Student: The target is a sigma factor from Paenibacillus, and the binder is a nanobody; residues are numbered sequentially along each chain as shown.
Target sequence: MITTNVSSFNPDTLNHIFNFILRGVNEEDREDVKQDSIVQILTAIHKGNIKKDISTFSHTVIKRSVVDYYT
Starting nanobody sequence: QVQLVESGGGLVQAGDSLRLSCAASGRTSSIKLMAWFRQAPGKEREFVAAILTSGDLTYYADSVRGRFTISKDNAKNTVNLRMNSLKSEDTAIYYCAAGRDLYAIFYNRAEEYDYWGQGTQVTVSS

The predicted pose of the binder on its target:
């Protein structure tokens, strides 16, 4: 089933994680990394792959997106 | 500098189907998602459906889930809304919207979208 319920994500919490992690990313790249991260988060919600705490999951995805962007 | 043009609205009877289209033109490469909103008389614009321009992810308001289908044609920069099993409650002006920030999907609010069409009227009689 395609999940359409993104309401379990608190946008303010997600914003906080982005602000924390992306401070280490070149300013001109931050928006692209953010958008890449959101695609991955939405894909995981769709697939039902979020097994643990949403904050921990989001942190992991955003850190991975930074690494992937620069490799 | 994106223009959105809706088409396909009209008068139909309850139970009928209708297909809306939205054509995007201009600097469309920055668009990350497209959406349909609707506004009934005396109400605020409400989210109906959205689709990401990359990938195939779609999102629906609970009131239309299972009846409406959003789809896209990236080559033509168009988004379609197929509306089945229409009800009188679906009567509204339907607006196409486009956003440059995928964050919009977490809010489902009109304020999060950057570009808007003029709207197309859908009227469902019983």
């Amino acid at each position: 089933m395609i999940t359409t319920n993104v309401s379990s994500f608190n946008p303010d919490t997600l914003n906080h994680i982005f602000n924390f992690i992306l401070r280490g990313v070149n300013e001109e790249d931050r928006e692209d990394v953010k958008q890449d991260s959101i695609v991955q988060i939405l894909t995981a919600i769709h697939k039902g792959n979020i097994k643990k705490d949403i904050s921990t999951f989001s942190h992991t995805v955003i850190k991975r997106s930074v690494v992937d962007y620069y490799t | 500098q994106v223009q959105l043009v809706e088409s396909g609205g009209g008068l139909v009877q309850a139970g009928d189907s209708l297909r809306l289209s939205c054509a995007a033109s201009g600097r469309t490469s920055s668009i990350k998602l497209m959406a349909w909103f609707r506004q009934a008389p005396g109400k605020e614009r409400e989210f109906v459906a959205a689709i990401l321009t990359s990938g195939d992810l779609t999102y629906y308001a609970d009131s239309v889930r299972g009846r409406f289908t959003i789809s896209k044609d990236n080559a033509k920069n168009t988004v379609n809304l197929r509306m089945n099993s229409l009800k009188s409650e679906d009567t509204a002006i339907y607006y196409c919207a486009a956003g440059r920030d995928l964050y919009a999907i977490f809010y489902n609010r009109a304020e999060e979208y950057d570009y808007w069409g003029q709207g197309t009227q859908v009227t469902v009689s019983s």

Tutor: Both structures and outcomes here are computed: "stronger" and "weaker" reflect predicted interface scores, not affinities measured in a laboratory.

Student: The first round starts from that nanobody, so it is the reference. Valine goes in place of Ile105 and glutamate in place of Tyr107, both in CDR3. What happens?

Tutor: The modelled interaction stays about the same, so the reference is kept. Ile105 packs on the target's Leu42, and the smaller Val105 still does. Tyr107 lies against the target's Pro11, and Glu107 keeps that contact too. The likely reason for the tie is simply that neither contact is lost.

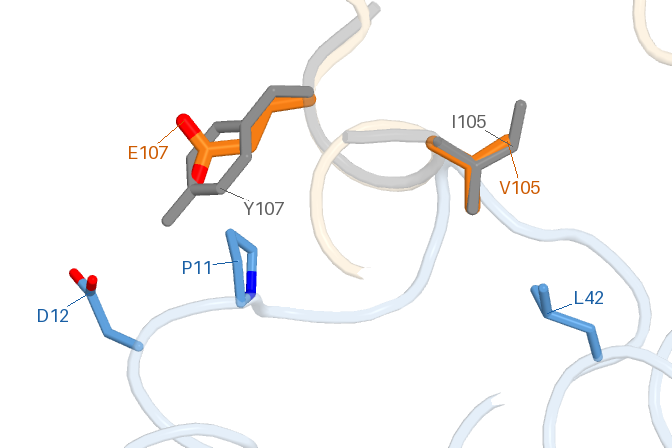
Valine in place of Ile105 and glutamate in place of Tyr107, with the old side chains in gray, the new ones in orange and the target's Pro11, Asp12 and Leu42 in blue. Each close-up shows one of several predicted models, with close polar atoms joined by dashes; some don't hold up in repeat predictions, and the text doesn't count them.

Student: The next round moves to CDR2, with valine in place of Leu52 and aspartate in place of Leu57. How does that compare?

Tutor: The modelled interaction gets weaker, and the reference stays. Leu52 packs on the target's Leu42, while Leu57 covers both Leu42 and His46. The new side chains have no reliable modelled position, so their contacts can't be read. A charged aspartate is probably a poor substitute for a greasy leucine beside Leu42, but the two changes came together and the blame can't be divided.

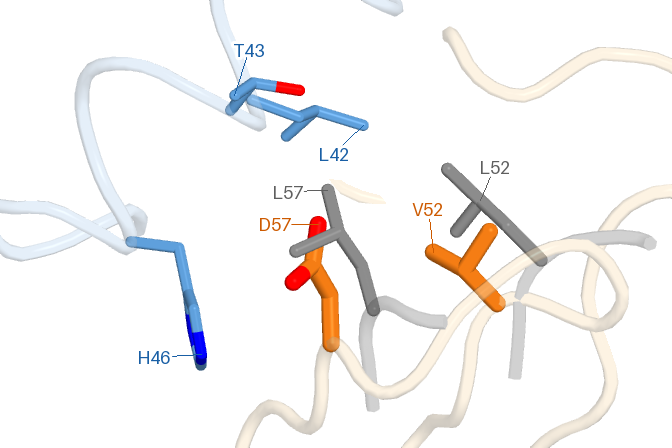
Valine in place of Leu52 and aspartate in place of Leu57, shown with the target's Leu42, Thr43 and His46.

Student: Now tryptophan in place of Leu57, together with leucine in place of Asp101 in CDR3. Does the larger ring help?

Tutor: The pair leaves the modelled interaction weaker, so the reference is unchanged. Asp101 has a mixed setting: it forms a salt bridge with the target's Lys34 and a hydrogen bond to Gln35, yet sits near Glu31, which carries the same charge. Leucine can make neither polar contact, which may explain the loss. The tryptophan can't be judged separately, and the model places neither new side chain with confidence.

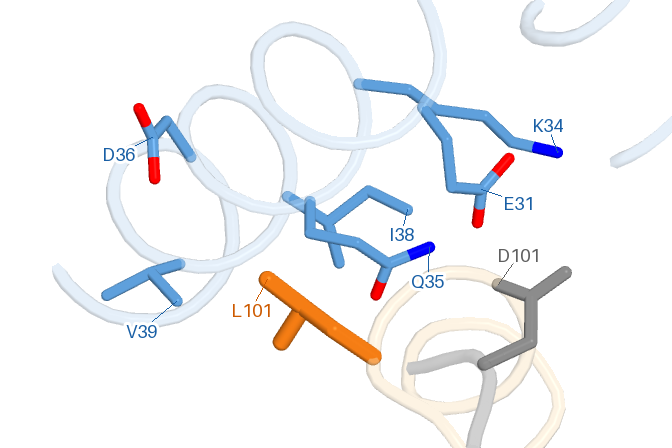
Leucine in place of Asp101, laid onto the earlier design's pose, with the target's Glu31, Lys34, Gln35, Asp36, Ile38 and Val39.

Student: Next come leucine in place of Thr58 and histidine in place of Tyr59, neighbours in CDR2. What do they do?

Tutor: Hardly anything: the modelled interaction is level with the reference, which therefore stands. Position 58 has no steady contact with the target before or after. Tyr59 packs on the target's Val6 and Leu42; His59 keeps Val6 but gives up Leu42. Meanwhile the unchanged Leu57 picks up Thr43, which perhaps offsets that loss.

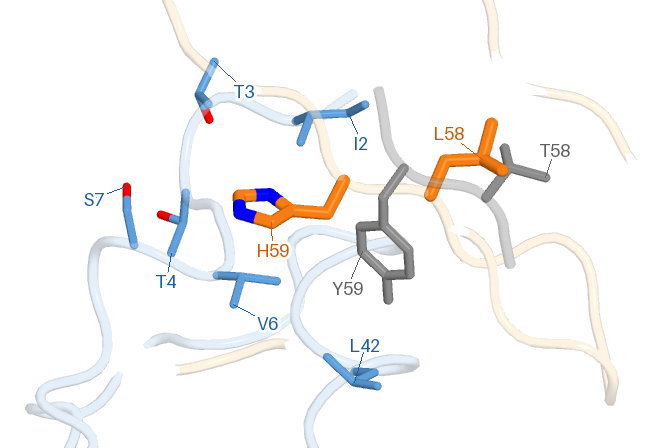
Leucine in place of Thr58 and histidine in place of Tyr59, near the target's Ile2, Thr3, Thr4, Val6, Ser7 and Leu42.

Student: The following round has tyrosine in place of Ser54 in CDR2 and isoleucine in place of Tyr107 in CDR3. Does the extra bulk find a use?

Tutor: No, the modelled interaction becomes much weaker, and the reference holds. Before the change, Ser54 only grazes the target's Val39, and Tyr107 rests on Pro11. Neither replacement has a dependable position in the model. With contacts this modest at the outset, they don't explain so large a drop.

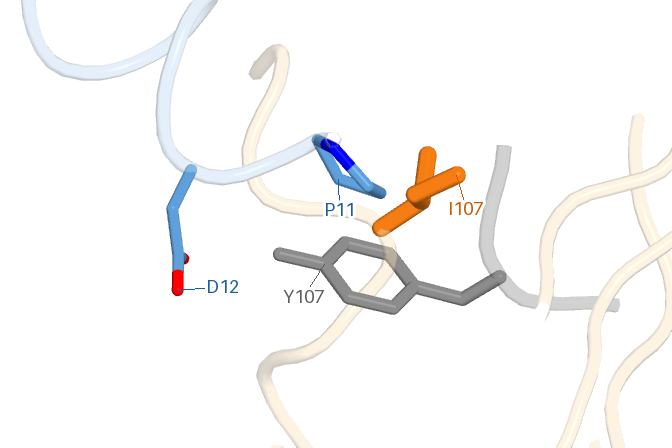
Isoleucine in place of Tyr107, beside the target's Pro11 and Asp12.

Student: Back in CDR2, asparagine takes the place of Leu57 and methionine the place of Tyr59. Where does that leave us?

Tutor: With a weaker modelled interaction and the same reference. Leu57 packs on the target's Leu42 and His46, and Tyr59 on Val6 and Leu42, so both residues touch a largely greasy patch. Polar asparagine probably suits that patch less well than leucine. Still, no trustworthy placement exists for either new side chain, and methionine's share is unknown.

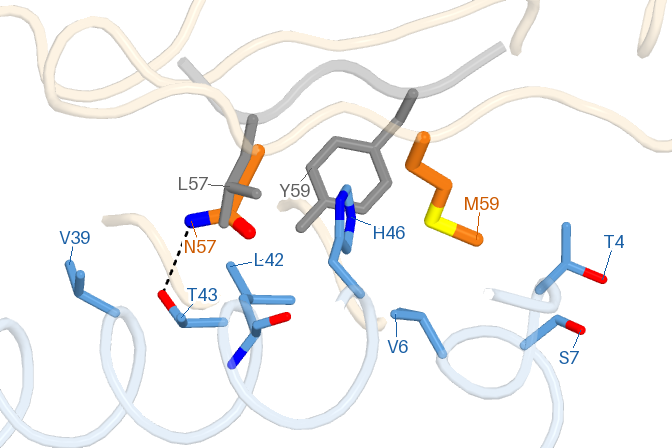
Asparagine in place of Leu57 and methionine in place of Tyr59, with the target's Thr4, Val6, Ser7, Val39, Leu42, Thr43 and His46.

Student: Suppose position 57 stays greasy: isoleucine in place of Leu57, with serine in place of Asp101. Is that any different?

Tutor: The modelled interaction is weaker again, so the reference remains. Serine has no charge, so it can't keep the salt bridge that Asp101 makes with the target's Lys34, and that is a plausible cause. Isoleucine at 57 may also matter, but the new contacts aren't modelled clearly enough to tell.

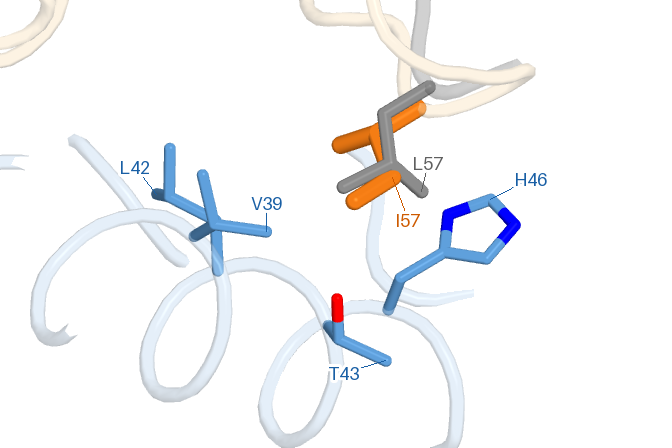
Isoleucine in place of Leu57, with the target's Val39, Leu42, Thr43 and His46.

Student: Now proline in place of Gly55 in CDR2, and phenylalanine in place of Tyr103 in CDR3. What does the prediction say?

Tutor: The modelled interaction gets much stronger, and this design becomes the reference. Tyr103's side chain hydrogen-bonds to the backbone of the target's Pro11 and Asn15, and packs on Leu14, Asn15, Phe18, Lys34 and Ile38. Phe103 gives up those hydrogen bonds, keeps all that packing and adds Pro11. Pro55 now touches Val39, where Gly55 had no steady contact. A ring without a polar hydroxyl may suit this mostly greasy pocket better, though the gain belongs to the pair.

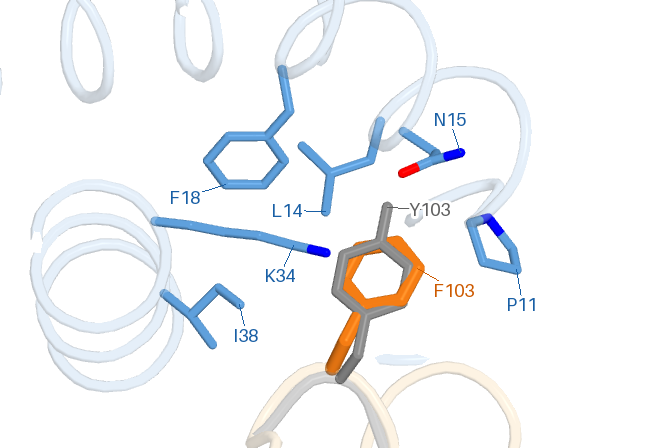
Phenylalanine in place of Tyr103, surrounded by the target's Pro11, Leu14, Asn15, Phe18, Lys34 and Ile38.

Student: From this new reference, histidine replaces Phe103 and methionine replaces Ile105. Can another ring do the job at 103?

Tutor: Not in this pairing: the modelled interaction falls to much weaker, and the reference keeps its place. Phe103 packs on six target residues, from Pro11 to Ile38, whereas Ile105 packs on Leu42 alone. Histidine is more polar than phenylalanine, which probably counts against it among those neighbours. The model gives no firm position for either replacement.

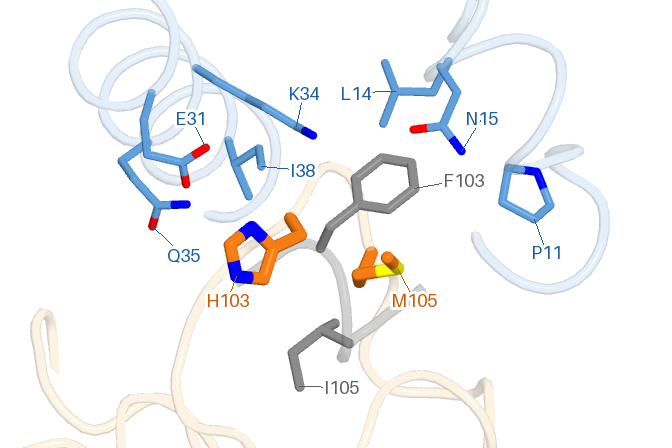
Histidine in place of Phe103 and methionine in place of Ile105, with the target's Pro11, Leu14, Asn15, Glu31, Lys34, Gln35 and Ile38.

Student: Arginine now goes in place of Lys32 in CDR1, along with glutamate in place of Tyr107, a change we met in the first round. How do they fare?

Tutor: This pair makes the modelled interaction stronger, and the reference moves on to it. Lys32 only skims the target's Gln35, while Arg32 packs on Gln35 and forms a salt bridge with the target's Asp32. Tyr107 loses a hydrogen bond to Asp12 on becoming glutamate but keeps its contact with Pro11. Elsewhere, Phe106 gains Ile38. The new salt bridge is a reasonable explanation, though the two changes aren't separated.

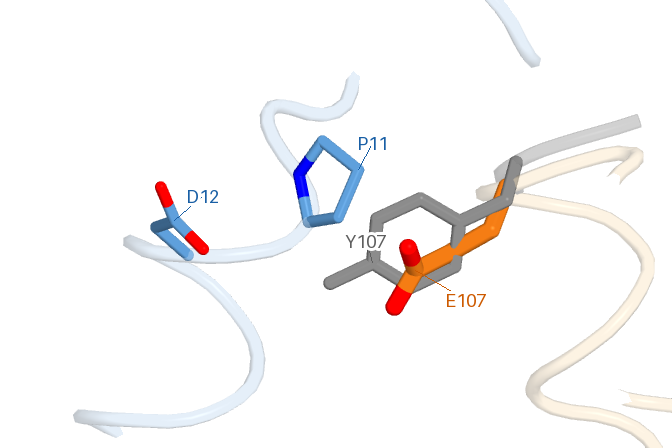
Glutamate in place of Tyr107, next to the target's Pro11 and Asp12.

Student: Serine in place of Tyr59 is next, with tyrosine restored in place of Phe103. What follows?

Tutor: A much weaker modelled interaction, so the reference is retained. Tyr59 packs on the target's Val6, but the small Ser59 merely brushes Thr3. Tyr103 regains a hydrogen bond to the backbone of Pro11, yet it no longer packs on Phe18, Lys34 or Ile38. Ile105 also loses Val6. The lost packing probably outweighs the regained hydrogen bond.

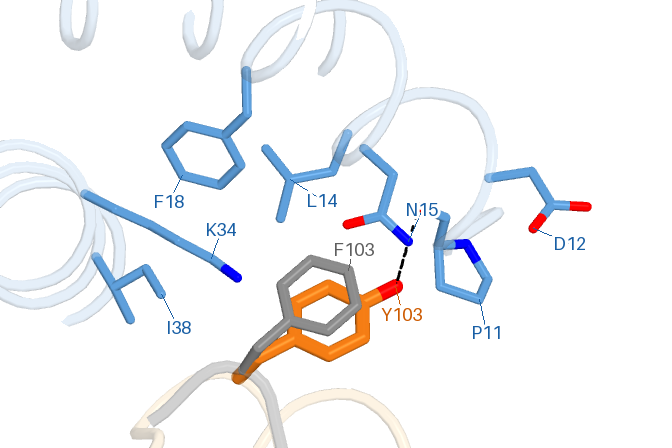
Tyrosine in place of Phe103, with the target's Pro11, Asp12, Leu14, Asn15, Phe18, Lys34 and Ile38.

Student: What about glutamine in place of Asp101, with isoleucine in place of Glu107?

Tutor: The modelled interaction drops to much weaker, and the reference survives. In this reference, Asp101 hydrogen-bonds to the target's Gln35 and lies near like-charged Glu31; Glu107 packs on Pro11. Removing the negative charge at 101 takes away any attraction to nearby Lys34, which may contribute. With no confident placement for either new side chain, that stays tentative.

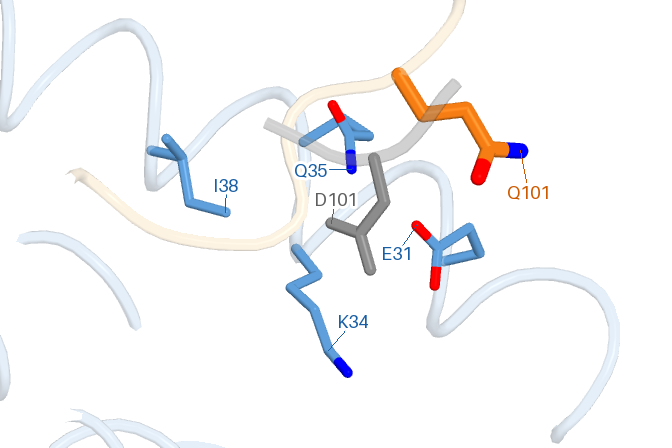
Glutamine in place of Asp101, near the target's Glu31, Lys34, Gln35 and Ile38.

Student: The next round puts tryptophan in place of Pro55 and leucine in place of Phe106 in CDR3. What is the result?

Tutor: Much weaker, as modelled, so the reference is not replaced. Trp55 still packs on the target's Val39, as Pro55 does. Phe106 touches Val6, Phe9, Leu14, Ile38 and Leu42, but Leu106 reaches only Phe9 and Leu42. Phe103 also loses Lys34, and Ile105 loses Val6. Leucine, being smaller and lacking a ring, probably fills this greasy site less completely.

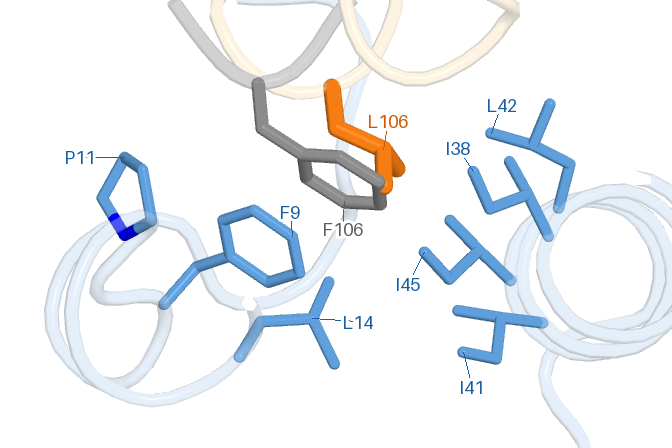
Leucine in place of Phe106, with the target's Phe9, Pro11, Leu14, Ile38, Ile41, Leu42 and Ile45.

Student: Position 106 changes again, to arginine in place of Phe106, alongside phenylalanine in place of Leu52. Does it tolerate a charge?

Tutor: The pair gives a much weaker modelled interaction, and the reference stays put. Arginine brings a positive charge to a site where Phe106 meets mainly greasy target residues, likely a poor match. Leu52 had packed on Leu42, but what Phe52 does is unclear, because neither new side chain settles into a reliable position.

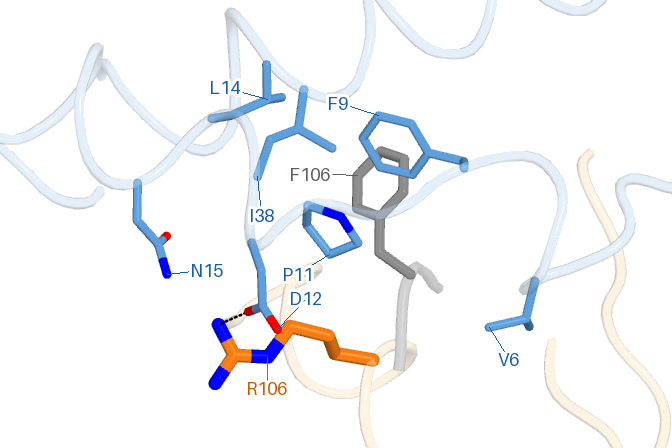
Arginine in place of Phe106, with the target's Val6, Phe9, Pro11, Asp12, Leu14, Asn15 and Ile38.

Student: Now two neighbours in CDR3: tyrosine in place of Leu102 and tyrosine in place of Phe103. Do two such rings help?

Tutor: They leave the modelled interaction much weaker, and the reference carries on. Tyr102 actually looks well placed: its backbone keeps the hydrogen bond to the target's Gln35, and its side chain packs on Gln35, Ile38 and Val39, against Ile38 alone for Leu102. Tyr103 gains hydrogen bonds to Asn15 and to the backbone of Pro11 but again loses Phe18, Lys34 and Ile38, and Ile105 loses Val6. The packing lost around 103 may again be what matters.

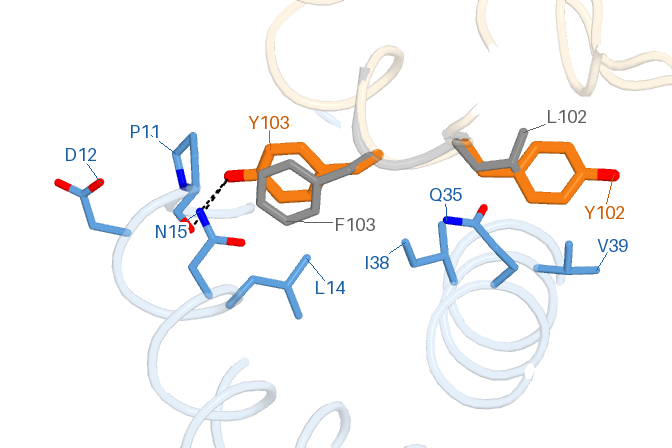
Tyrosine in place of Leu102 and of Phe103, with the target's Pro11, Asp12, Leu14, Asn15, Gln35, Ile38 and Val39.

Student: Proline in place of Tyr59 and glycine in place of Phe106 come next. What does stripping out that side chain do?

Tutor: The modelled interaction turns much weaker, leaving the reference as it was. Gly106 only grazes the target's Phe9 and Pro11, a remnant of Phe106's broad packing. Pro59 swaps Val6 for Thr4. Phe103 and Ile105 both pick up Phe9, though Ile105 loses Val6. Those gains presumably can't replace a missing aromatic ring.

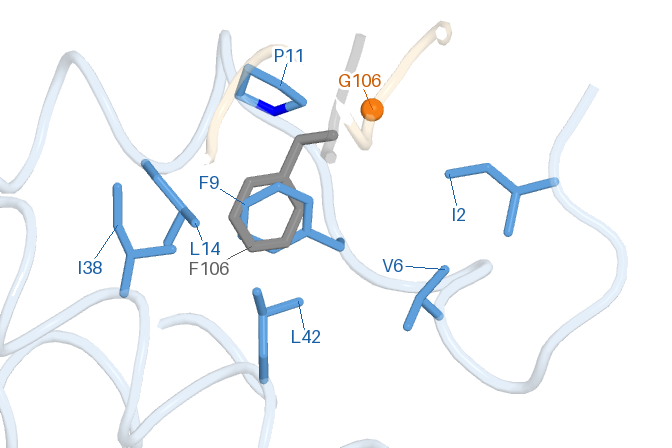
Glycine in place of Phe106, with the target's Ile2, Val6, Phe9, Pro11, Leu14, Ile38 and Leu42.

Student: CDR2 returns, with valine in place of Leu52 and phenylalanine in place of Leu57. How does this pair do?

Tutor: It makes the modelled interaction stronger and becomes the reference. Val52 has only a faint contact with the target's Leu42, where Leu52 packed on it. Phe57, however, packs on Leu42, Thr43 and His46, one residue more than Leu57. The broader ring may more than repay what position 52 gives up, though the two changes were not tried apart.

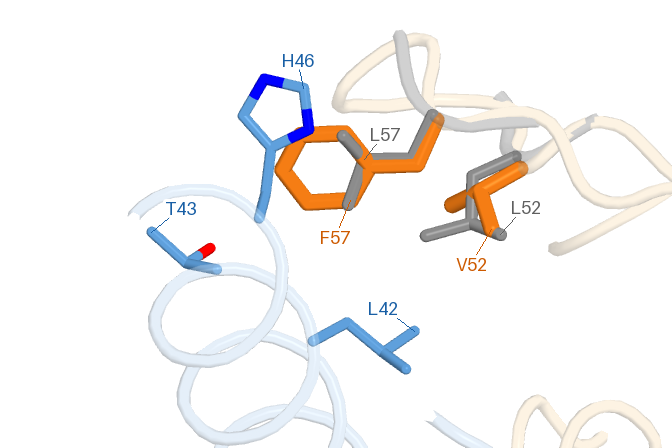
Valine in place of Leu52 and phenylalanine in place of Leu57, with the target's Leu42, Thr43 and His46.

Student: From there, leucine returns in place of Phe57, and aspartate goes in place of Phe103. Could a charge pair with Lys34?

Tutor: It does, yet the modelled interaction is much weaker and the reference is kept. Asp103 forms a salt bridge with the target's Lys34 but loses all the packing Phe103 had. Leu57 retains Leu42 and His46 and drops Thr43. One salt bridge is probably a poor trade for so much buried ring contact.

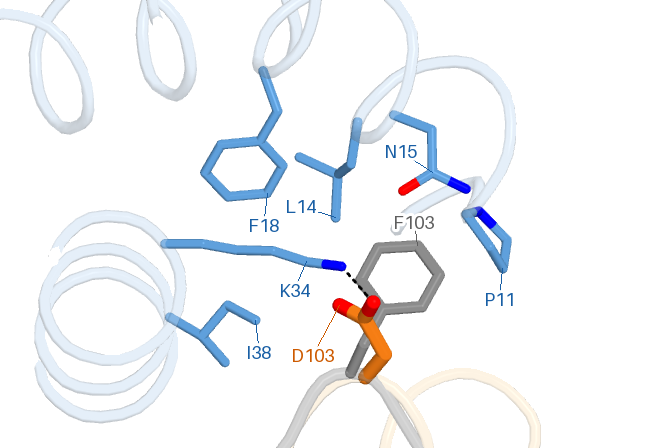
Aspartate in place of Phe103, with the target's Pro11, Leu14, Asn15, Phe18, Lys34 and Ile38.

Student: Next, leucine replaces both Phe103 and Phe106. Is being greasy enough?

Tutor: Apparently not: the modelled interaction is much weaker, and the reference stands. Leu103 packs only on the target's Lys34 and Ile38. Leu106 keeps Val6 and Phe9 and meets Pro11, but loses Leu14, Ile38, Ile41 and Leu42. Ile105 loses Val6 as well. Leucine probably lacks the breadth of a phenylalanine ring at these sites.

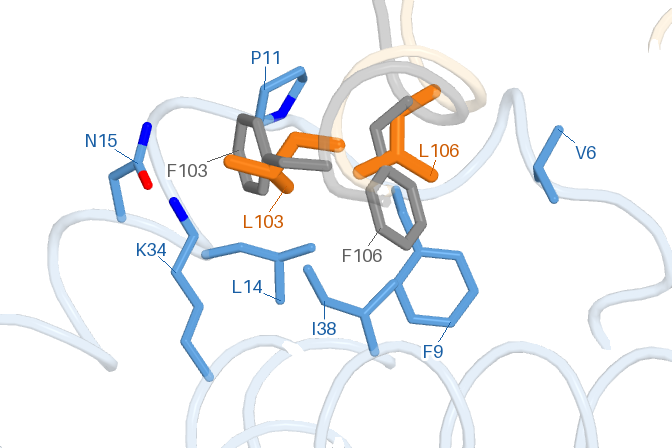
Leucine in place of Phe103 and of Phe106, with the target's Val6, Phe9, Pro11, Leu14, Asn15, Lys34 and Ile38.

Student: Which design is the best overall, then?

Tutor: The one with Val52 and Phe57, which also carries Arg32, Pro55, Phe103 and Glu107. Its modelled interaction is much stronger than the starting nanobody's.
Final nanobody sequence: QVQLVESGGGLVQAGDSLRLSCAASGRTSSIRLMAWFRQAPGKEREFVAAIVTSPDFTYYADSVRGRFTISKDNAKNTVNLRMNSLKSEDTAIYYCAAGRDLFAIFENRAEEYDYWGQGTQVTVSS

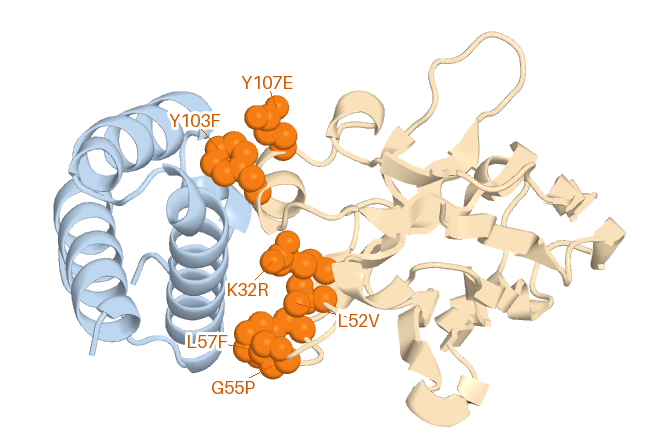
The whole final complex, with the target in pale blue, the nanobody in pale orange and the side chains that differ from the start as orange spheres.

Student: What does this target want from a binder?

Tutor: The predictions favor two phenylalanines at the centre of CDR3. Phe103 fills the space among the target's Pro11, Leu14, Asn15, Phe18, Lys34 and Ile38; Phe106 covers Val6, Phe9, Leu14, Ile38, Ile41 and Leu42. Every replacement tried at either site in a design that had both came out much weaker, though always with a second change alongside. So avoid polar, charged or smaller side chains there, and at 103 even tyrosine.

Around that core, the predictions favor keeping Asp101, near Lys34 and Gln35: leucine, serine and glutamine all appeared in weaker designs, never alone. At 57, a broad greasy side chain facing Leu42, Thr43 and His46 looks best, with phenylalanine in the winning pair; aspartate and asparagine fared worse, while tryptophan and isoleucine were tested only alongside a change at Asp101. Arginine at 32 is promising for its salt bridge with the target's Asp32. Position 107 accepts glutamate against Pro11, whereas both designs with isoleucine there were much weaker. Proline at 55 and valine at 52 came with favorable partners, so their own worth remains open.